The target was a PARP catalytic domain-containing protein from Mortierellaceae, possibly just one domain of it: MPLKYLHLELLTKASPEYAEHCDKFESFQLIDLFKIHYSNTETRQSGGQGAWSEPIYFHGTWSCGCIGTSRAQDGTSASVLIPTNDWCKTEHCATRGILREGHRLEHVVCDIQGHFFSNYIHVAIEYAWNKHAFMGLGCEPSQQLYPLFLCKARNVQHRPSNPSYEYVNSDEDIIPCYLAIVRHWV

The starting design was a 94-residue minibinder: MLTLEEEIEEVAEAIAEFLEEMKEEFPEYKDRFQKLYDKLDEVMETDVKKAMQVVYQMGKGFEKMKMAIKSPEKFKEELEKLEEAMDNPKPYQR

In silico complex, binder last:
């Protein structure tokens, strides 16, 4: 059963919840941290088997440029926009898809059917990609904004030959808890 | 709203334009950039999942090469990493 998106809550830097997670981003510049609210989170958490982790797993993926796009809303050039439905230019934007429904195995392209992530941000960031970082001729790559999901998971497995990759075999075993917008730090 | 094929085509066109610029700016790497261009063309004629996998990795590699543009040693290193990645594609996750 897919997760059902309700809204994003921007966490202020003064909140205890922000303080709980902000150090996980190490040397990356954390621009914004959003808490993701789904209407059916408790249903997923109480269903199935296994103990849930704390939100320690990073999932990097690509965005079509609908997330992390700066737009002048009040005369400034810097504003983070998180699309819900109207800004995304493609039905296949991975960031939007995960935000709306959670992780879905039908969208995975790899030899092992699983949702891959890492508790090491430097591993996960290599999977984060912003289409505008390549398409925008006047935009320096070091100024690009990248989406990272911070997730809790259960029944987590490791690849024996690559222990930096953790994964789960079921949509029901992962919940994206936060969406972080970071600037890649050289 | 763009279809997946339209999205991949848009990014592939930007990659192709960048590769043509790089062949002119770095003639010492012209044949290597041409090989990457040929790989892009090949994969765009296959199924959409394979095309997305290659386009994703090329996009990340060129992003890193742009960041290294002022250092010939780092630029070469990132080109070599991208060439190696084209032979060993990483999992793509939506």

The site combined helices bearing the target's Glu126, Tyr127 and Phe134, strands bearing Phe116 and Tyr146, and loops bearing Trp62, Val109 and Trp129. All structures and binding effects described here came from computation, not from experiment. The starting design could not be placed on the target with confidence.

The first variant, with L4S in helix 1 and Q93N in the binder's tail, was predicted to diminish binding. Neither it nor the start had a reliable pose, so contacts offered no explanation. The start remained the working design.

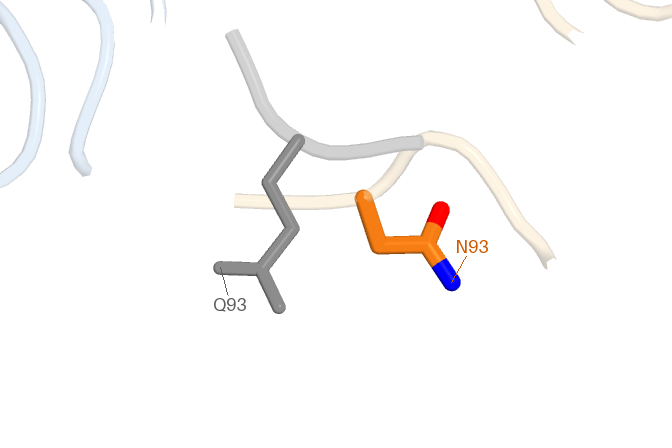
Q93N, with the old binder laid onto the new pose and no target residue near enough to draw; in close-ups, old side chains are gray, new ones orange and target residues blue. Here and below, any dashes link polar atoms that lie close in one sampled model; the text goes by what most predictions agree on, which may be fewer bonds.

Next came K60S and F62A in helix 3, and the pair was predicted to boost binding. A credible pose emerged. The binder's Ser60 hydrogen-bonded to the backbone of the target's Glu126 and rested against Trp129, while its Ala62 met the target's Phe134. Smaller side chains may have let the helix approach more closely. This became the working design.

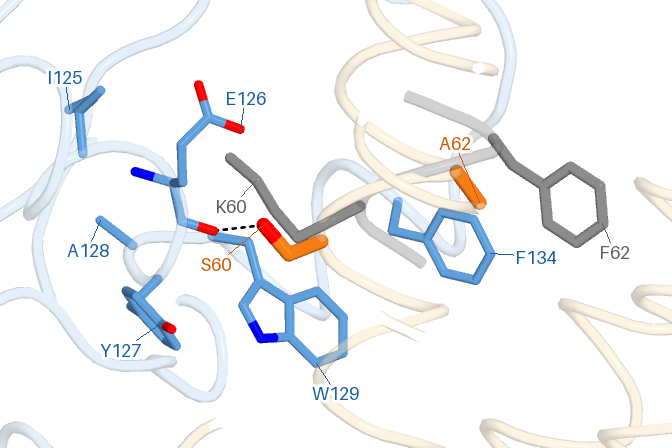
K60S and F62A beside the target's Glu126, Trp129 and Phe134.

A variant combining Y56F, A62L and Q93T was expected to be a much weaker binder. The pose became uncertain, and the variant was dropped. The binder's Tyr56 had lain against the target's Trp62 and Trp129, and its Gln93 had hydrogen-bonded to Thr61 and His115. Leucine may have crowded the target's Phe134, though any of the replacements could have been responsible.

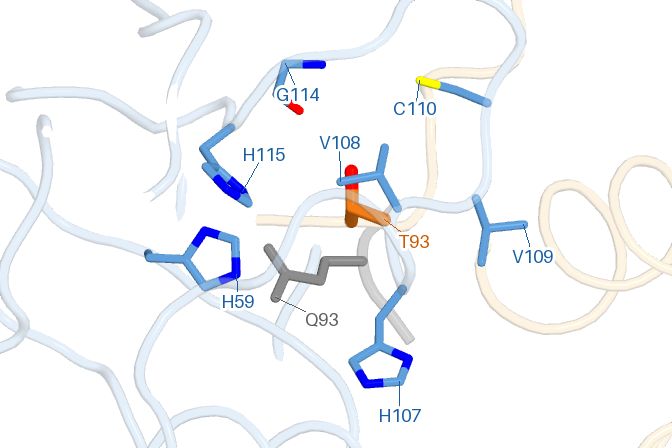
Q93T laid onto the earlier pose, near the target's His59, Val108 and His115.

M52L, Y56L and E63D, all in helix 3, were together predicted to boost binding. The binder's Leu52 kept methionine's contact with the target's Val109, and Leu56 retained Trp62 but lost Trp129. Its Asp63 still hydrogen-bonded to the target's Tyr146, while giving up a bond to the Asn130 backbone. More compact side chains perhaps seated the helix better, and all three were carried forward.

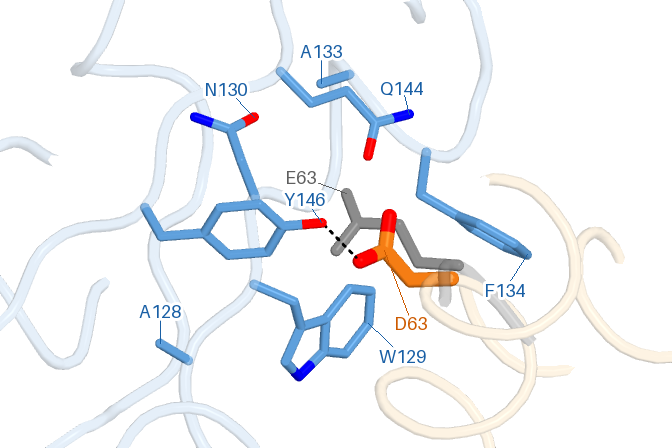
E63D with the target's Trp129, Asn130 and Tyr146.

With K49P in helix 3 and R94A at the tail's tip, predicted binding was essentially unchanged. Proline, like lysine, only grazed the target. The binder's Ala94 lost arginine's contact with the target's Val109 but kept the backbone pairing with His107, suggesting that the main chain mattered most there. Neither replacement was kept.

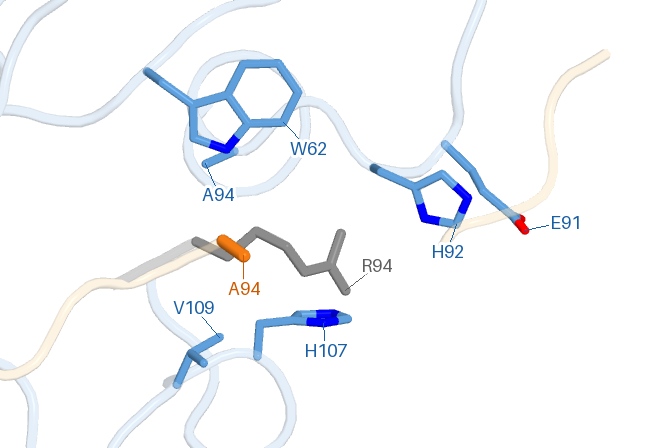
R94A near the target's Ala94, His107 and Val109.

L2K near the N-terminus, V43A in helix 2 and K90Y in the tail were also expected to leave binding about the same. The binder's Tyr90 added hydrogen bonds to the target's His59 and Gly60 and reached Tyr165. However, its Lys2 sat near the target's similarly charged Lys131, so gains and costs may have cancelled. Position 43 stayed clear of the target, and the working design stood.

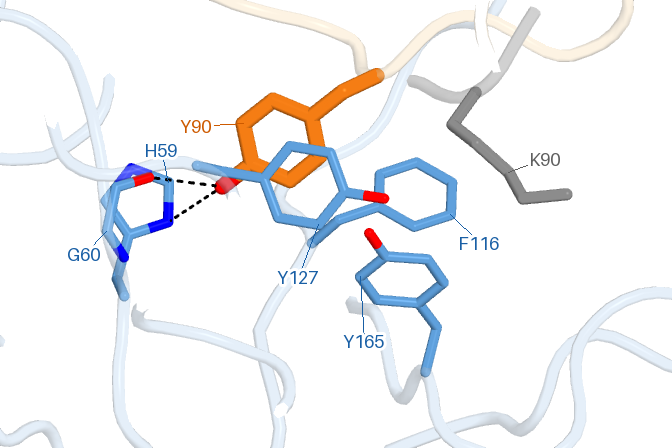
K90Y among the target's His59, Gly60, Tyr127 and Tyr165.

Pairing K90Y with Q57N in helix 3 gave what was expected to be a stronger binder. Where lysine had touched only the target's Tyr127, tyrosine lay against both Tyr127 and Tyr165 and hydrogen-bonded to His59 and the backbones of Gly60 and Phe116. A ring with a hydroxyl seemed well suited to this aromatic patch with polar edges. The binder's Asn57 made no lasting contact, though its contribution could not be separated. Both replacements entered the working design.

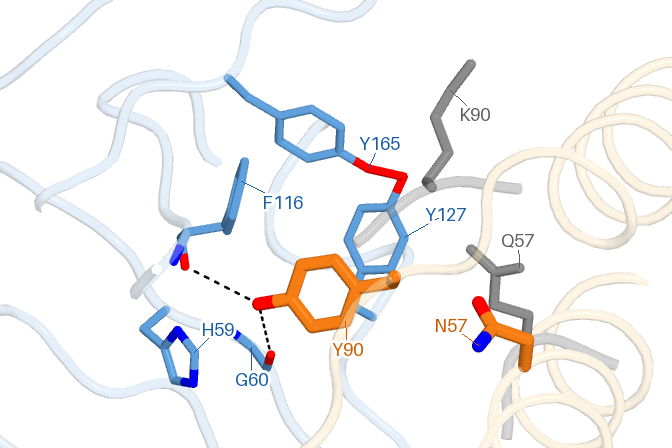
K90Y and Q57N, with the target's Phe116, Tyr127 and Tyr165.

D63P, K81P and R94K were predicted to diminish binding sharply. No dependable pose remained. The binder's Asp63 had bonded to the target's Tyr146, and its Lys81 had formed a salt bridge with Glu126. Proline could do neither and probably disturbed helices 3 and 4, so the variant was set aside.

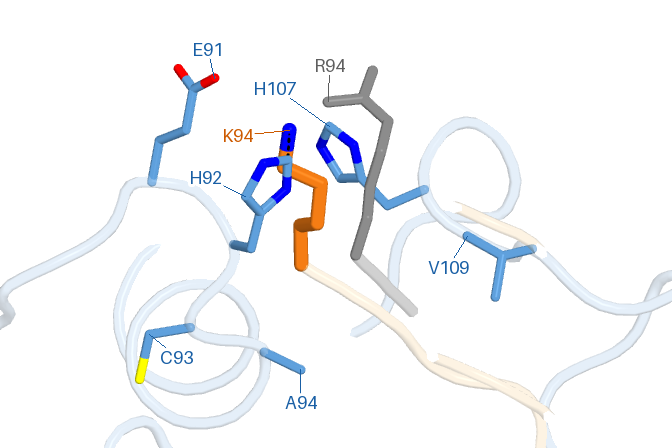
R94K near the target's His92, His107 and Val109.

Restoring three original residues, through L56Y, S60K and Y90K, was expected to make a far weaker binder. The binder's Tyr56 still touched both target tryptophans, but its Lys60 lost serine's bond to the target's Glu126 backbone, and its Lys90 kept only Tyr127. Those missing hydrogen bonds plausibly contributed, and the reversions were discarded.

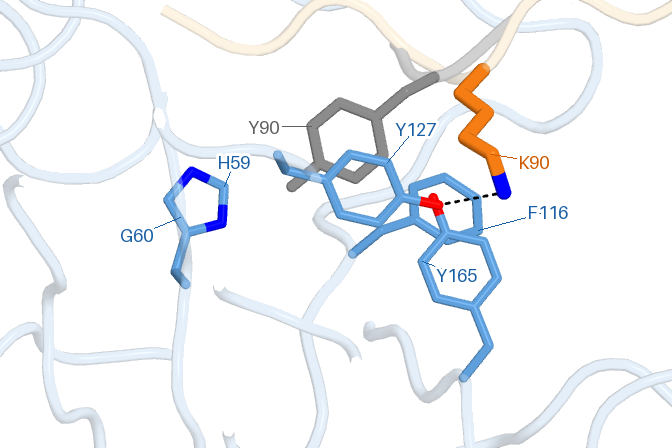
Y90K with the target's Gly60, Phe116, Tyr127 and Tyr165.

For D63Q with K64A, the prediction was greatly diminished binding. The binder's Gln63 traded the target's Tyr146 for bonds to Ala128, Asn130 and Gln144. Its Ala64 lost lysine's contact with the target's Glu126 and its bond to the Ala128 backbone. The new hydrogen bonds apparently did not compensate, and the working design stayed.

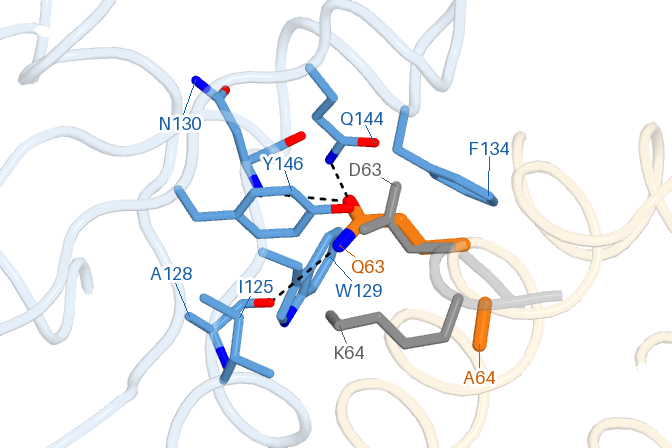
D63Q and K64A near the target's Ala128, Gln144 and Tyr146.

K49S, L52N and A62G were likewise predicted to diminish binding severely. The binder could no longer be placed reliably. Its Leu52 and Ala62 had offered nonpolar surface to the target's Val109 and Phe134, which asparagine and glycine would supply poorly, and glycine may also have loosened helix 3. None was retained.

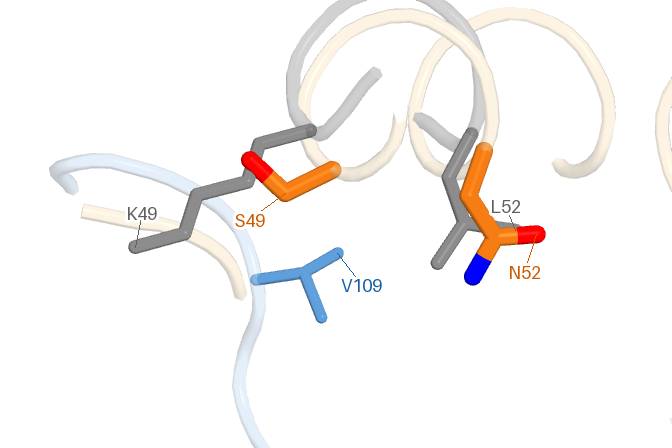
L52N and K49S laid onto the earlier pose, beside the target's Val109.

The variant with A14G in helix 1 and Y90I was expected to be a weaker binder. Glycine lost a faint contact with the target's Met135. Isoleucine still touched the target's Tyr127 but lost Tyr165 and all of tyrosine's hydrogen bonds, hinting that hydrophobicity alone was insufficient there. The working design was unchanged.

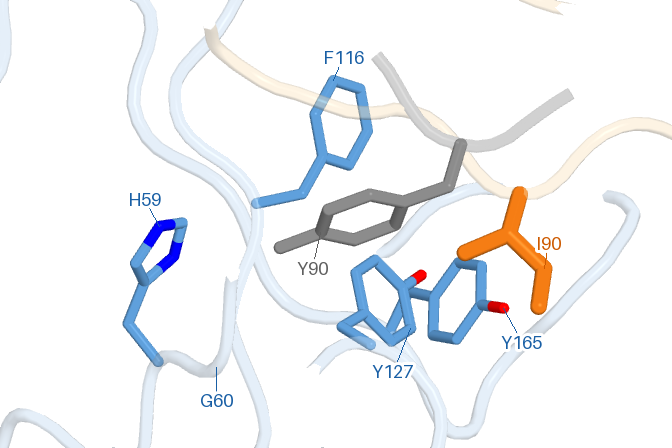
Y90I facing the target's Phe116, Tyr127 and Tyr165.

Conservative as they looked, K50R and L56I were predicted to diminish binding greatly, and were left behind. The binder's position 50 made no regular contact either way. Its Ile56 still met the target's Trp62 and Trp129, although a backbone bond to Trp129 disappeared. Isoleucine's branching might have fitted the helix less well, but the contacts did not explain so large a loss.

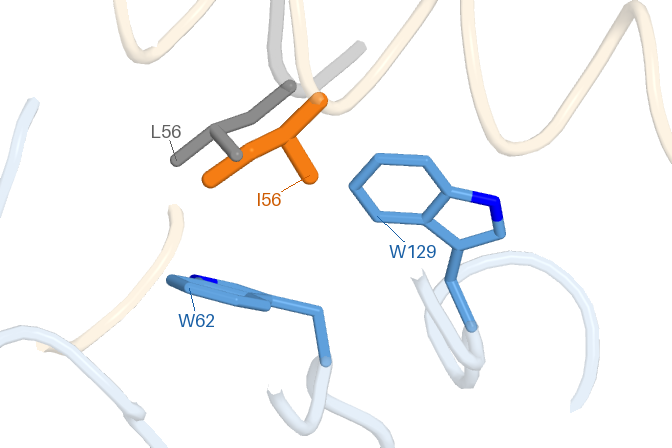
L56I with the target's Trp62 and Trp129.

L2K and V43A then returned alongside K23M in helix 1, and this combination was predicted to boost binding. Leucine had only brushed the target's His92, whereas lysine formed a salt bridge with Glu91 and backbone bonds with Thr90 and His92, despite remaining near Lys131. The binder's Met23 and Ala43 lay off the interface. Since the earlier variant containing L2K had brought no gain, the benefit may have depended on context. This became the working design.

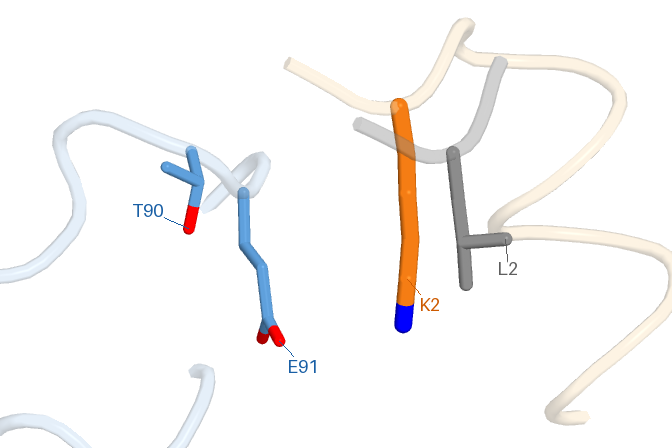
L2K beside the target's Thr90 and Glu91.

A much weaker binder was expected from K64L, M67R and Q93G. The binder's Leu64 lost the bond to the target's Ala128, and its Arg67 gained bonds to Tyr146 and His184 but left Val186. Its Gly93 gave up glutamine's extensive contact with the target's Ile98, His103, Arg104, His107 and Val108. Emptying that pocket was a plausible cost, and the variant was rejected.

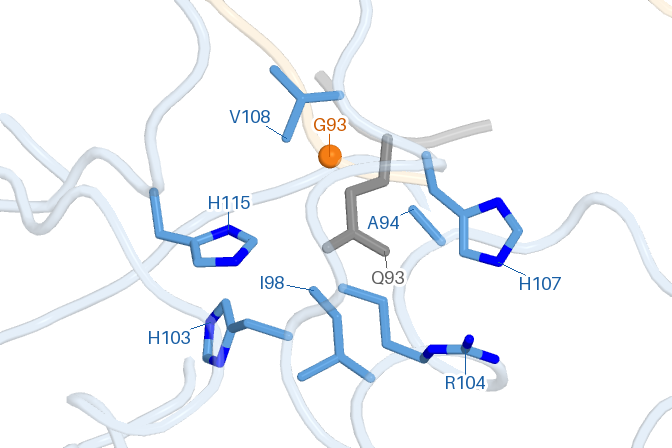
Q93G among the target's Ile98, His103, Arg104 and His107.

L56A, K64R and R94Y were predicted to diminish binding substantially, and were not adopted. The binder's Ala56 lost the target's Trp62 and scarcely reached Trp129. Its Arg64 bonded to the backbone of the target's Glu126 instead of Ala128, while its Tyr94 preserved arginine's contacts. The changes in helix 3 therefore seemed the likelier causes.

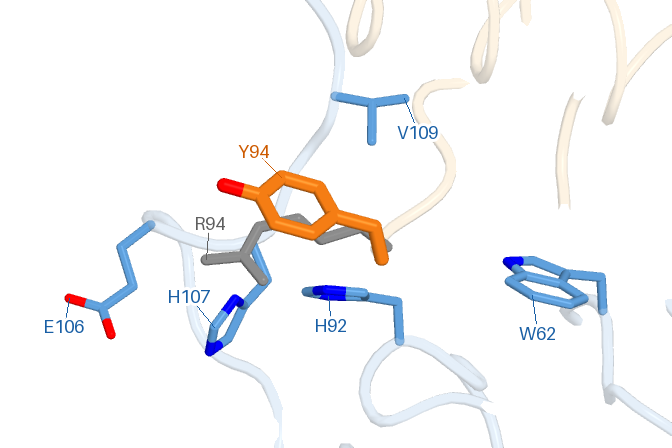
R94Y beside the target's His107 and Val109.

The best design overall carried L2K, K23M, V43A, M52L, Y56L, Q57N, K60S, F62A, E63D and K90Y. It had a confidently modelled interface and was expected to be a far stronger binder than the start: MKTLEEEIEEVAEAIAEFLEEMMEEFPEYKDRFQKLYDKLDEAMETDVKKALQVVLNMGSGADKMKMAIKSPEKFKEELEKLEEAMDNPYPYQR

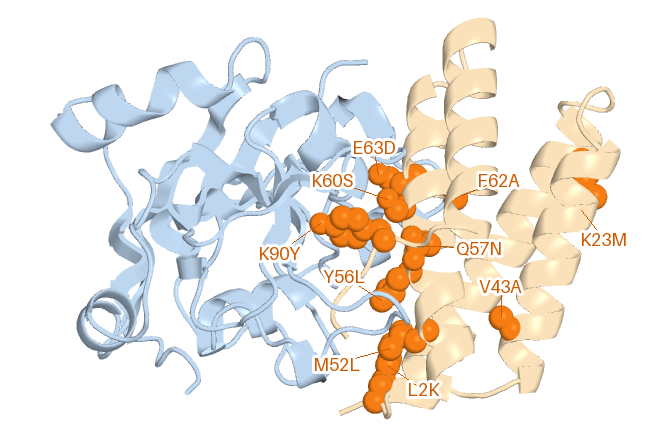
The final complex, with the target pale blue, the binder pale orange and side chains differing from the start as orange spheres.

Because replacements always came in groups, the preferences at single positions remained inferences. Along the binder's helix 3, the predictions favored leucines at 52 and 56 against the target's Val109, Trp62 and Trp129, and small side chains at 60 and 62, with serine bonding to the Glu126 backbone and alanine meeting Phe134. They also favored the binder's Asp63 for the target's Tyr146, and its Lys64 and Lys81 near the acidic Glu126.

In the binder's tail, they favored Tyr90 in the target's aromatic patch, Gln93 in the neighboring pocket and a backbone at 94 paired with the target's His107. The binder's unchanged Tyr92 also lay against both target tryptophans, and its Lys2 could reach the target's Glu91. The changes to avoid, on these predictions, were proline at 63 or 81, glycine or bulk at 62, a polar residue at 52, alanine or isoleucine at 56, and loss of the hydrogen-bonding side chains at 60, 64, 90 and 93.